# Reading the interface of a minibinder and a nucleotidyl transferase

The target is a polymerase nucleotidyl transferase domain-containing protein, possibly just one domain of it. Its site spans helices, strands and loops, mixing nonpolar side chains with polar and charged ones.

Target sequence: MHKLCRIDINRIEEINERIEKYKEKVVEKIKPEKIILFGSFARGDINEASDIDIIVIADWKEGFLDRIKVLLDLNEFKIPIQAIGYTQGEFEEMVKRGNQFILKVKEEGKIIYSLT

Starting minibinder, 93 residues: SRIRRLVARFRKLVAGEDPREGYPESLRELARELKSLEAMRELVEYTRKEAAKGDKGIRELVDVAEEDVEKGEEYETAIYLLLRALLRHFASQ

Backbone model:
């Protein structure tokens, strides 16, 4: 088995175009409330081993790992997507409780899609 | 080891190179194993020993995951963070 998709930093414009297409696919299929990019791509310190870290806030009916399956199955673009799905309520409760991972996402993340 | 098999299953889950490779069944098996507190603690300890040494980013992820596991909250996020850290570690080997 080959390694997971790696970033060719000499073709970052193509990677960004593929990220946009992935986002459009998620919006079409999942109809999310919000999509948040975080990690290396949000900070701008990308290297060949970087993941494209995304949180998709939506009205999920599936369990946590099944949401990951749904989101990864939408990745037809050969980019290193690492995706987490939360419901709006789950996300808000984690913020209210001061969960350190979610607070870091709020600090450095970029909203790349929002219904409003 | 059990953790190495879990990481291998997780790698197939996130790689997406061949969606026909028993993906749904591996996901169900992974979910069943990840709901055990014993498995979660084992995953935390293994990740700390194997991946967090000398890497501040991974060490921080493990610390967050351990906190969630011991509080009995947000297990699923902790599982994801630990498996992702291990996957990145093994990819760098």
């Amino acid at each position: 088995m080959h390694k997971l998709c790696r970033i060719d930093i000499n073709r970052i414009e193509e990677i960004n175009e593929r990220i946009e297409k992935y986002k459009e696919k998620v919006v079409e299929k999942i109809k999310p409330e919000k999509i948040i990019l975080f990690g290396s791509f949000a900070r701008g310190d990308i290297n060949e081993a970087s993941d494209i870290d995304i949180i998709v806030i939506a009205d999920w009916k599936e369990g946590f790992l099944d949401r990951i399956k749904v989101l990864l199955d939408l990745n037809e673009f050969k980019i290193p997507i690492q995706a987490i799905g939360y419901t709006q309520g789950e996300f808000e409760e984690m913020v209210k409780r001061g969960n350190q991972f979610i607070l870091k996402v709020k600090e450095e993340g970029k909203i790349i899609y929002s219904l409003t | 080891s059990r953790i190495r098999r879990l990481v291998a299953r997780f790698r197939k889950l996130v790689a997406g190179e061949d969606p026909r490779e028993g993906y749904p069944e591996s996901l169900r098996e992974l979910a069943r194993e990840l709901k055990s507190l014993e498995a979660m603690r084992e995953l935390v300890e293994y990740t700390r020993k194997e991946a967090a040494k000398g890497d501040k980013g991974i060490r921080e992820l493990v610390d967050v995951a351990e906190e969630d596991v011991e509080k009995g909250e947000e297990y699923e996020t902790a599982i994801y963070l630990l498996l992702r850290a291990l996957l990145r570690h093994f990819a760098s080997q």

All structures and binding effects here are computed, not measured at the bench. Each mutant carries one or more swaps in the binder and is compared with the reference, the best design so far. Swaps carry forward only when their mutant becomes the reference.

## Helix 2, helix 5 and the loop before helix 5

What does Tyr23Gln do in helix 2?

Prediction: Computed binding is essentially unchanged. The tyrosine rests against target Lys69, while glutamine finds no lasting partner, suggesting that this contact contributes little.

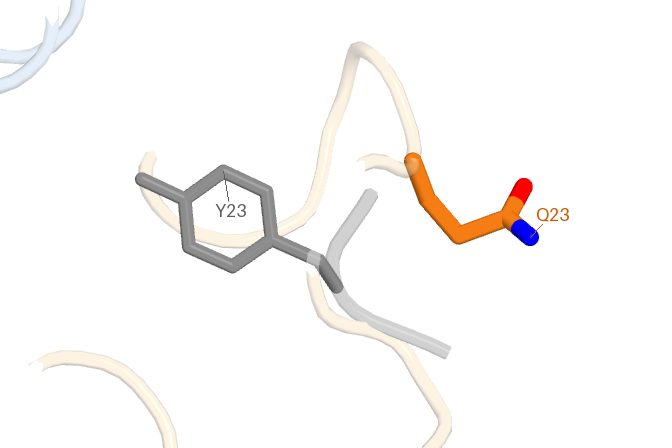
Tyr23Gln, old side chain gray and new orange, with no target residue (blue in other close-ups) near enough to draw. Throughout, dashed lines are the polar contacts of just the one model drawn; the description keeps to bonds found in a majority of the models.

How do Arg84Ile and Ala91Gln fare together in helix 5?

Prediction: The mutant comes out behind. Arg84 forms salt bridges with target Asp51 and Asp53, which isoleucine cannot make, while Ala91 has no regular partner. The mutant cannot be placed reliably, so blaming the lost charge is an inference.

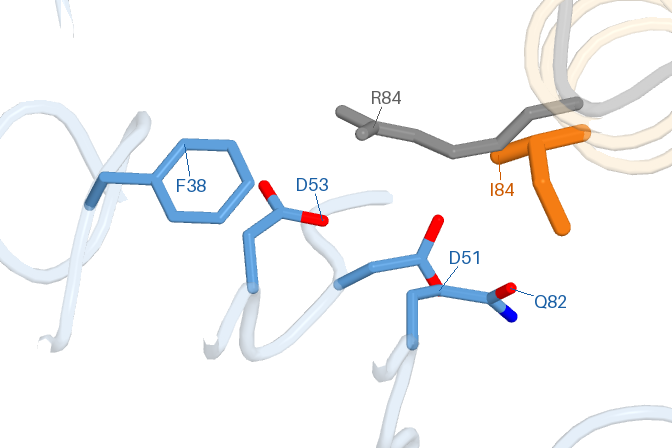
Arg84Ile near target Asp51, Asp53 and Gln82.

What follows from Leu81Arg, in the same helix?

Prediction: Computed binding goes down sharply. Leucine lies against target Phe101, and the arginine mutant has no dependable docking. Burying a charge on this nonpolar surface is probably costly.

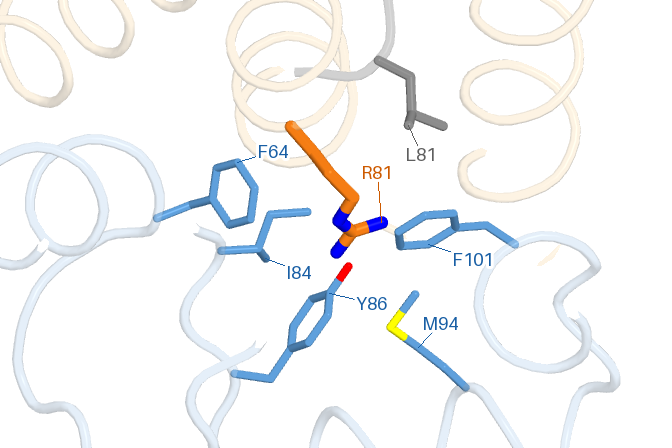
Leu81Arg among target Phe64, Tyr86 and Phe101.

Does Glu74Asp, in the loop before helix 5, matter?

Prediction: The mutant comes out ahead and becomes the reference. Aspartate keeps the contact with target Met94, adding a salt bridge to target Arg97 and a hydrogen bond to target Asn99. The shorter side chain seems to position the same charge better.

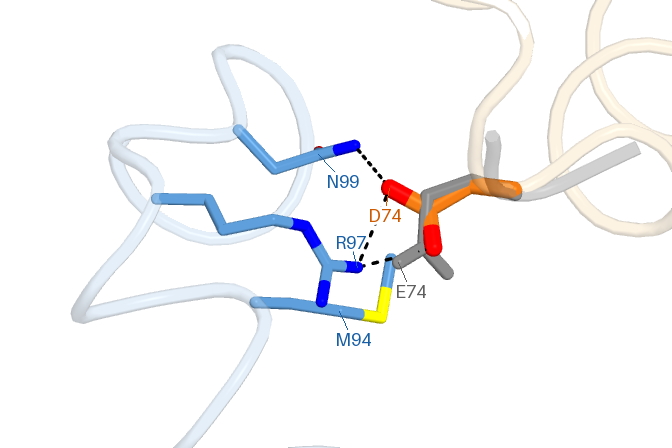
Glu74Asp with target Met94, Arg97 and Asn99.

What about Pro19Asp, Asp68Glu and Leu87Val, in helices 2, 4 and 5?

Prediction: Modelled binding is greatly reduced, and no reliable complex emerges. Of the original residues, only Asp68 has a steady contact, a hydrogen bond to target Asn99. Lengthening it may spoil that bond, though the other swaps could affect the fold.

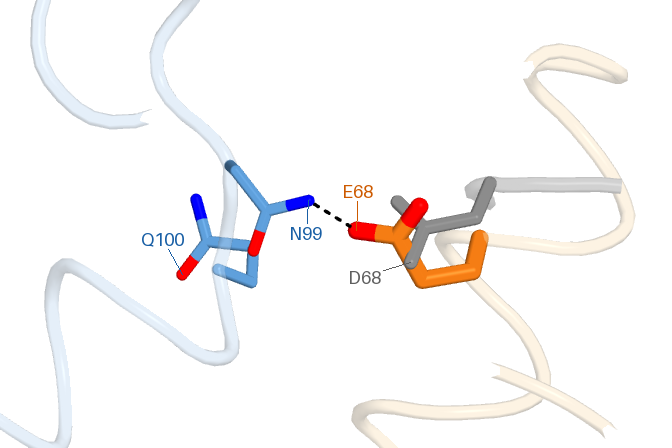
Asp68Glu beside target Asn99 and Gln100.

How does the loop swap Glu73Asp combine with Glu76Leu and Leu87Phe in helix 5?

Prediction: Computed binding goes down. Position 73 trades its salt bridge with target Arg97 for a hydrogen bond to target Asn99, Leu76 stays on target Phe64, and Phe87 reaches target Leu4. The binder shifts and its Asp74 loses its polar links, which may outweigh contacts gained elsewhere.

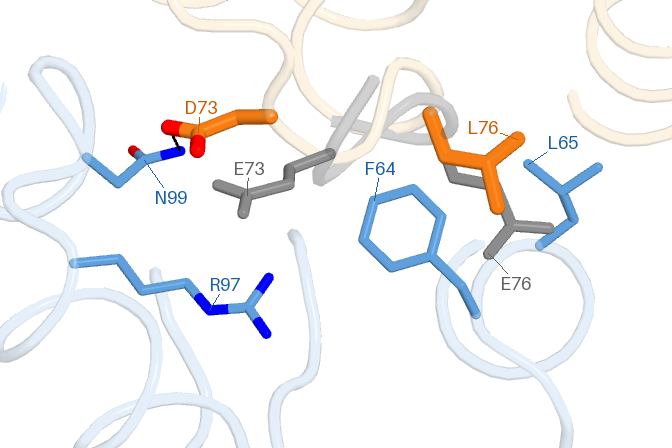
Glu73Asp and Glu76Leu with target Phe64, Leu65, Arg97 and Asn99.

What does Arg84Ile do alone?

Prediction: It comes out far behind, with no trustworthy placement. Arginine pairs with target Asp51 and Asp53 and leans on target Gln82, so this acidic patch appears to need a long, positive partner.

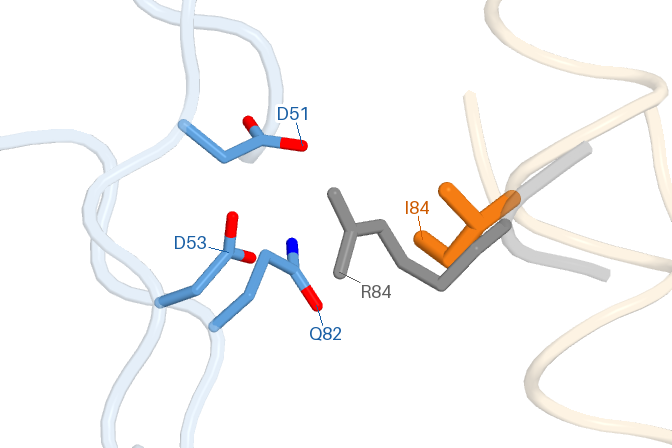
Arg84Ile facing target Asp51, Asp53 and Gln82.

## Helix 4 and the target's aromatic surface

What happens with Tyr23Leu, Asp68Tyr and Tyr80Met?

Prediction: Computed binding drops steeply, and the docking becomes uncertain. In the reference, Tyr23 grazes target Ile68 and Leu72, Asp68 bonds to target Asn99, and Tyr80 in helix 5 covers target Phe64 and Ile84. The swaps' separate shares are unknown.

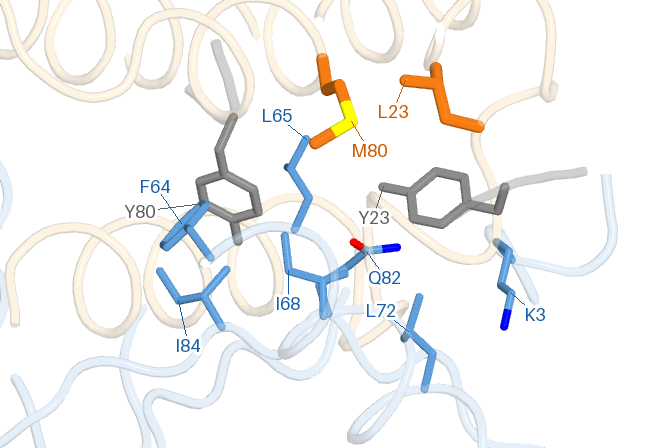
Tyr80Met and Tyr23Leu with target Phe64, Ile68, Leu72 and Ile84.

How does the charge reversal Lys71Asp in helix 4 fare?

Prediction: It comes out behind. Neither side chain touches the target steadily, and the mutant even gains contacts elsewhere, so the contacts leave this result unexplained.

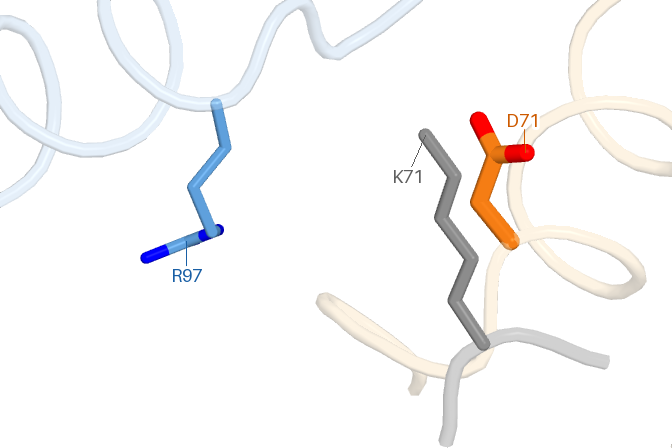
Lys71Asp near target Arg97.

And Val64Lys, earlier in that helix?

Prediction: Expected binding is reduced. Like valine, lysine touches target Gln100 and Phe101, but it also meets target Lys104. The neighbouring positive charges plausibly repel.

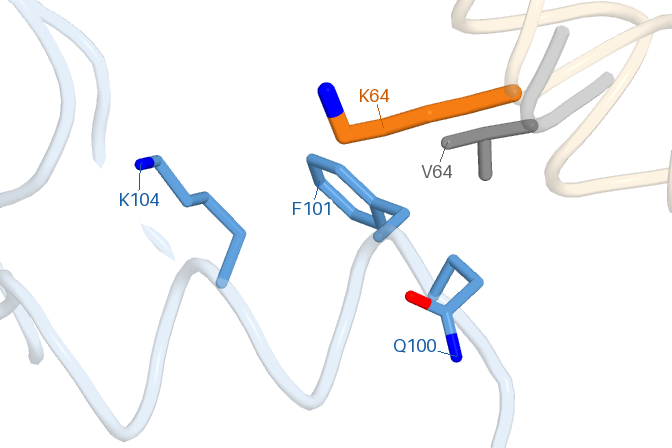
Val64Lys beside target Gln100, Phe101 and Lys104.

What is the effect of Asp68His?

Prediction: The mutant falls far behind and has no reliable bound arrangement. Aspartate hydrogen-bonds to target Asn99, and a bulkier, mostly neutral ring probably cannot reproduce that fit.

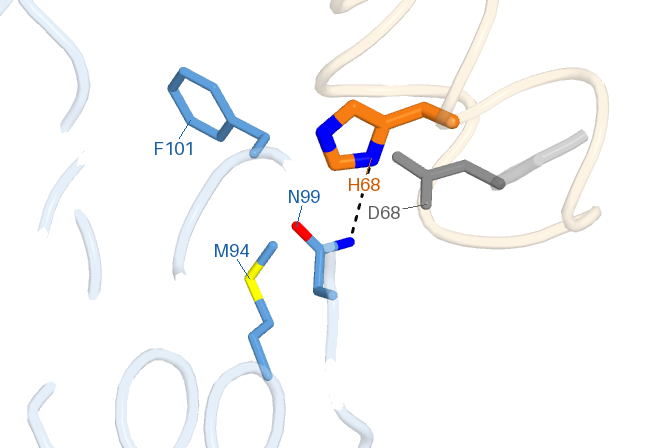
Asp68His with target Met94, Asn99 and Phe101.

Where does Glu76Met in helix 5 leave the design?

Prediction: Computed binding goes down substantially. Methionine keeps the contact with target Phe64 and adds target Leu65, but binder Asp74 loses its salt bridge to target Arg97. Extra nonpolar contact may not repay a disturbed loop.

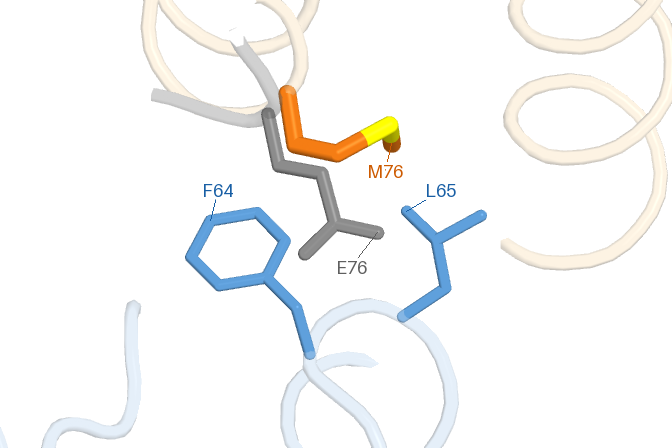
Glu76Met against target Phe64 and Leu65.

What comes of Phe10Ala, Gly57Lys and Thr77Leu, in helices 1, 4 and 5?

Prediction: Modelled binding is improved, and this mutant becomes the reference. Thr77 hydrogen-bonds to target Tyr86 and touches target Met94 and Phe101, whereas leucine sits against target Phe64 and Phe101. Lys57 brushes target Asp53, and position 10 stays off the interface. Leucine plausibly suits the aromatic surface, but no mutant isolates it.

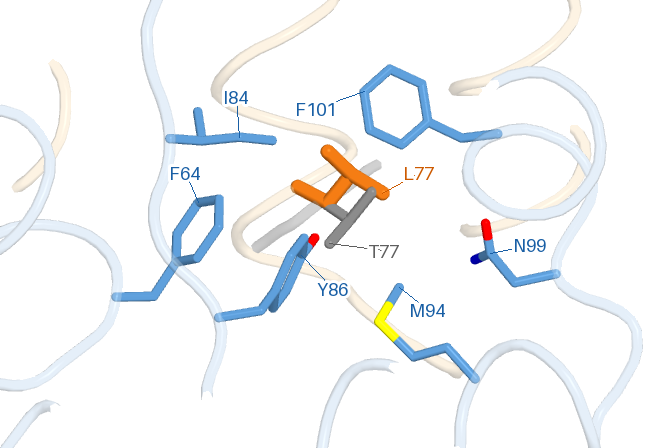
Thr77Leu among target Phe64, Tyr86, Met94 and Phe101.

## Helix 2 and the charged borders

Does Tyr23Trp change anything?

Prediction: Computed binding stays about level. The larger ring keeps target Ile68 and exchanges target Leu72 for Met1, apparently an even trade. Tyrosine remains.

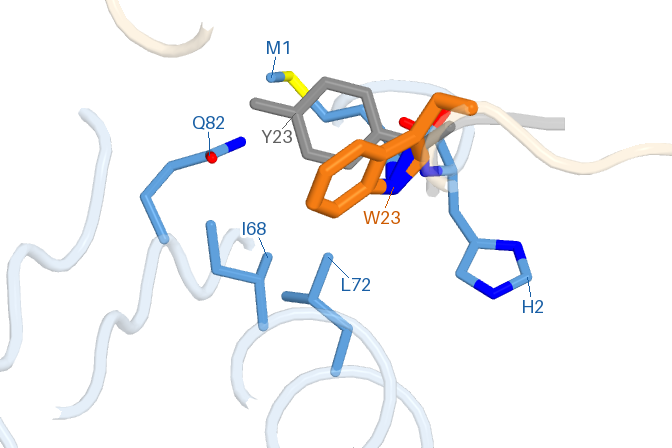
Tyr23Trp with target Met1, Ile68 and Leu72.

How do Lys12Arg in helix 1, Glu17Asp in a loop and Arg88Asp in helix 5 fare?

Prediction: Together they come out far behind, without a credible docking. Among the replaced residues, only Arg88 holds the target, hydrogen-bonding to its Ala49 backbone. Aspartate cannot donate that bond and might repel target Asp51, though it is not tested alone.

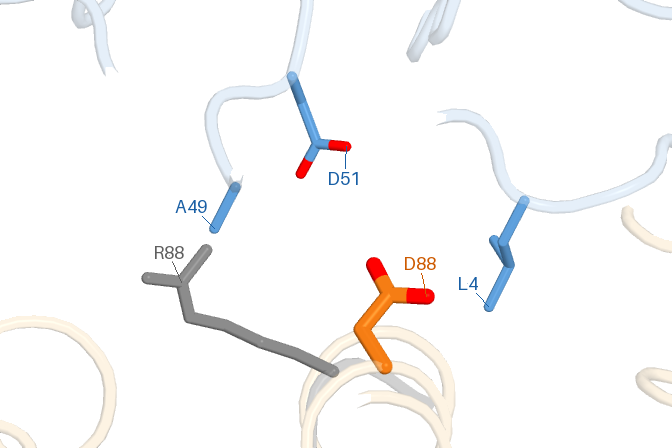
Arg88Asp near target Leu4, Ala49 and Asp51.

What does Val64Asp do?

Prediction: Computed binding goes up, giving a new reference. Aspartate still touches target Phe101 and adds a salt bridge to target Lys104, although binder Tyr23 slips off target Ile68. Since lysine here comes out behind, charge complementarity is the likely explanation.

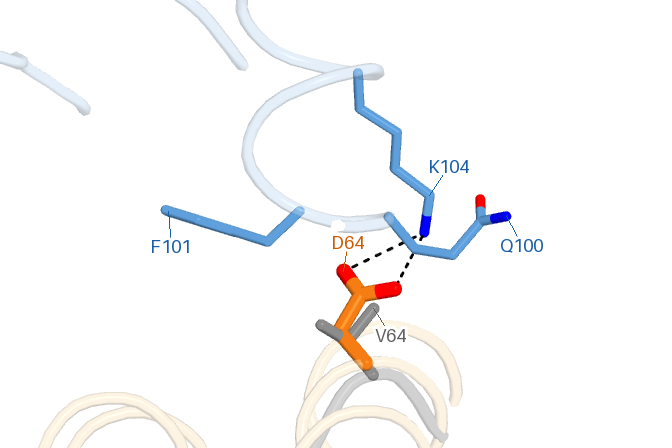
Val64Asp beside target Gln100, Phe101 and Lys104.

What about Arg28Lys in helix 2, with Glu76Lys and Leu77Lys?

Prediction: Expected binding is severely reduced, with no settled placement. In the reference, Arg28 pairs with target Asp66, Glu76 touches target Phe64 and Leu65, and Leu77 meets target Phe64 and Phe101. Lysines probably suit that nonpolar patch poorly, but the swaps cannot be separated.

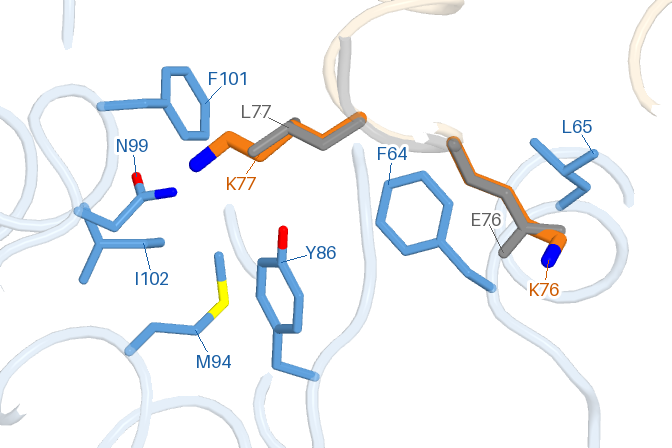
Glu76Lys and Leu77Lys near target Phe64, Leu65 and Phe101.

What results from Pro24Ile in helix 2 with Leu87Met in helix 5?

Prediction: The pair comes out ahead and joins the reference. Isoleucine keeps proline's contacts with target Lys69 and Leu72 and adds target Ile68. Methionine reaches target Met1, where leucine has no steady partner. Either gain in nonpolar contact could be responsible.

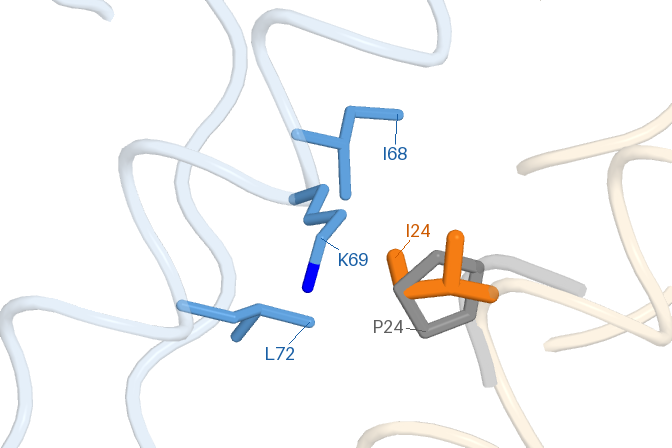
Pro24Ile against target Ile68, Lys69 and Leu72.

How do Glu21Asp and Tyr23His in helix 2 combine with Glu76Arg?

Prediction: Computed binding goes down heavily. Asp21 retains the salt bridge to target Lys69 but sits near the like-charged target Asp73. His23 loses target Leu72 and Gln82, Arg76 loses target Leu65, and binder Glu73 parts from target Arg97. These changes may add up.

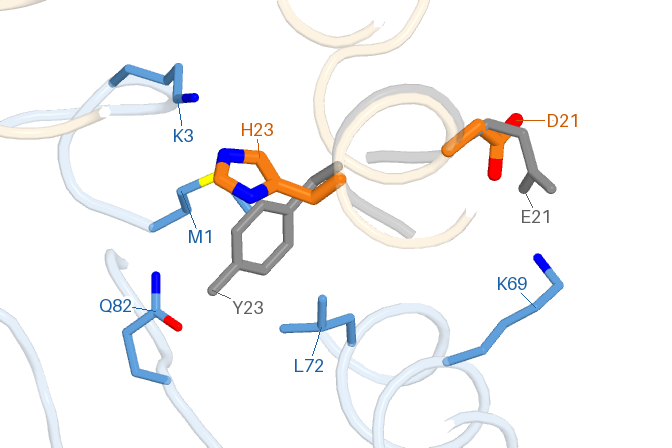
Tyr23His and Glu21Asp with target Met1, Lys69, Leu72 and Gln82.

## The whole interface

The best design carries Phe10Ala, Pro24Ile, Gly57Lys, Val64Asp, Glu74Asp, Thr77Leu and Leu87Met. It comes out far ahead of the start in the prediction, with a confidently modelled interface.

Final sequence: SRIRRLVARARKLVAGEDPREGYIESLRELARELKSLEAMRELVEYTRKEAAKGDKKIRELVDDAEEDVEKGEDYELAIYLLLRALMRHFASQ

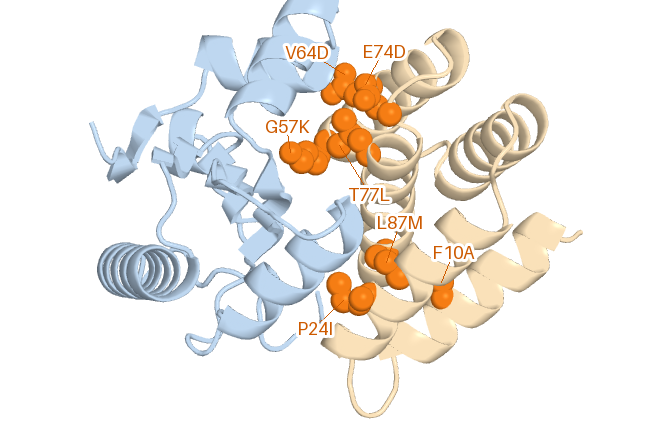
The final complex, target pale blue and binder pale orange, with side chains that differ from the start as orange spheres.

The predictions favor a nonpolar centre, with binder Leu77 and Leu81 on target Phe101, Tyr80 on target Ile68 and Ile84, and Ile24 and Leu27 along the target helix bearing Ile68. Around it they favor matched polar partners: binder Arg84 for target Asp51 and Asp53, Asp64 for target Lys104, Asp68 for target Asn99, and Asp74 for target Arg97 and Asn99.

On the binder, position 23 tolerates glutamine or tryptophan, while Glu76, Lys71 and probably Arg88 are best retained. The predictions disfavor positive charge in the nonpolar centre or beside target Lys104, larger side chains at binder position 68, and losing the arginine that faces the target's acidic patch.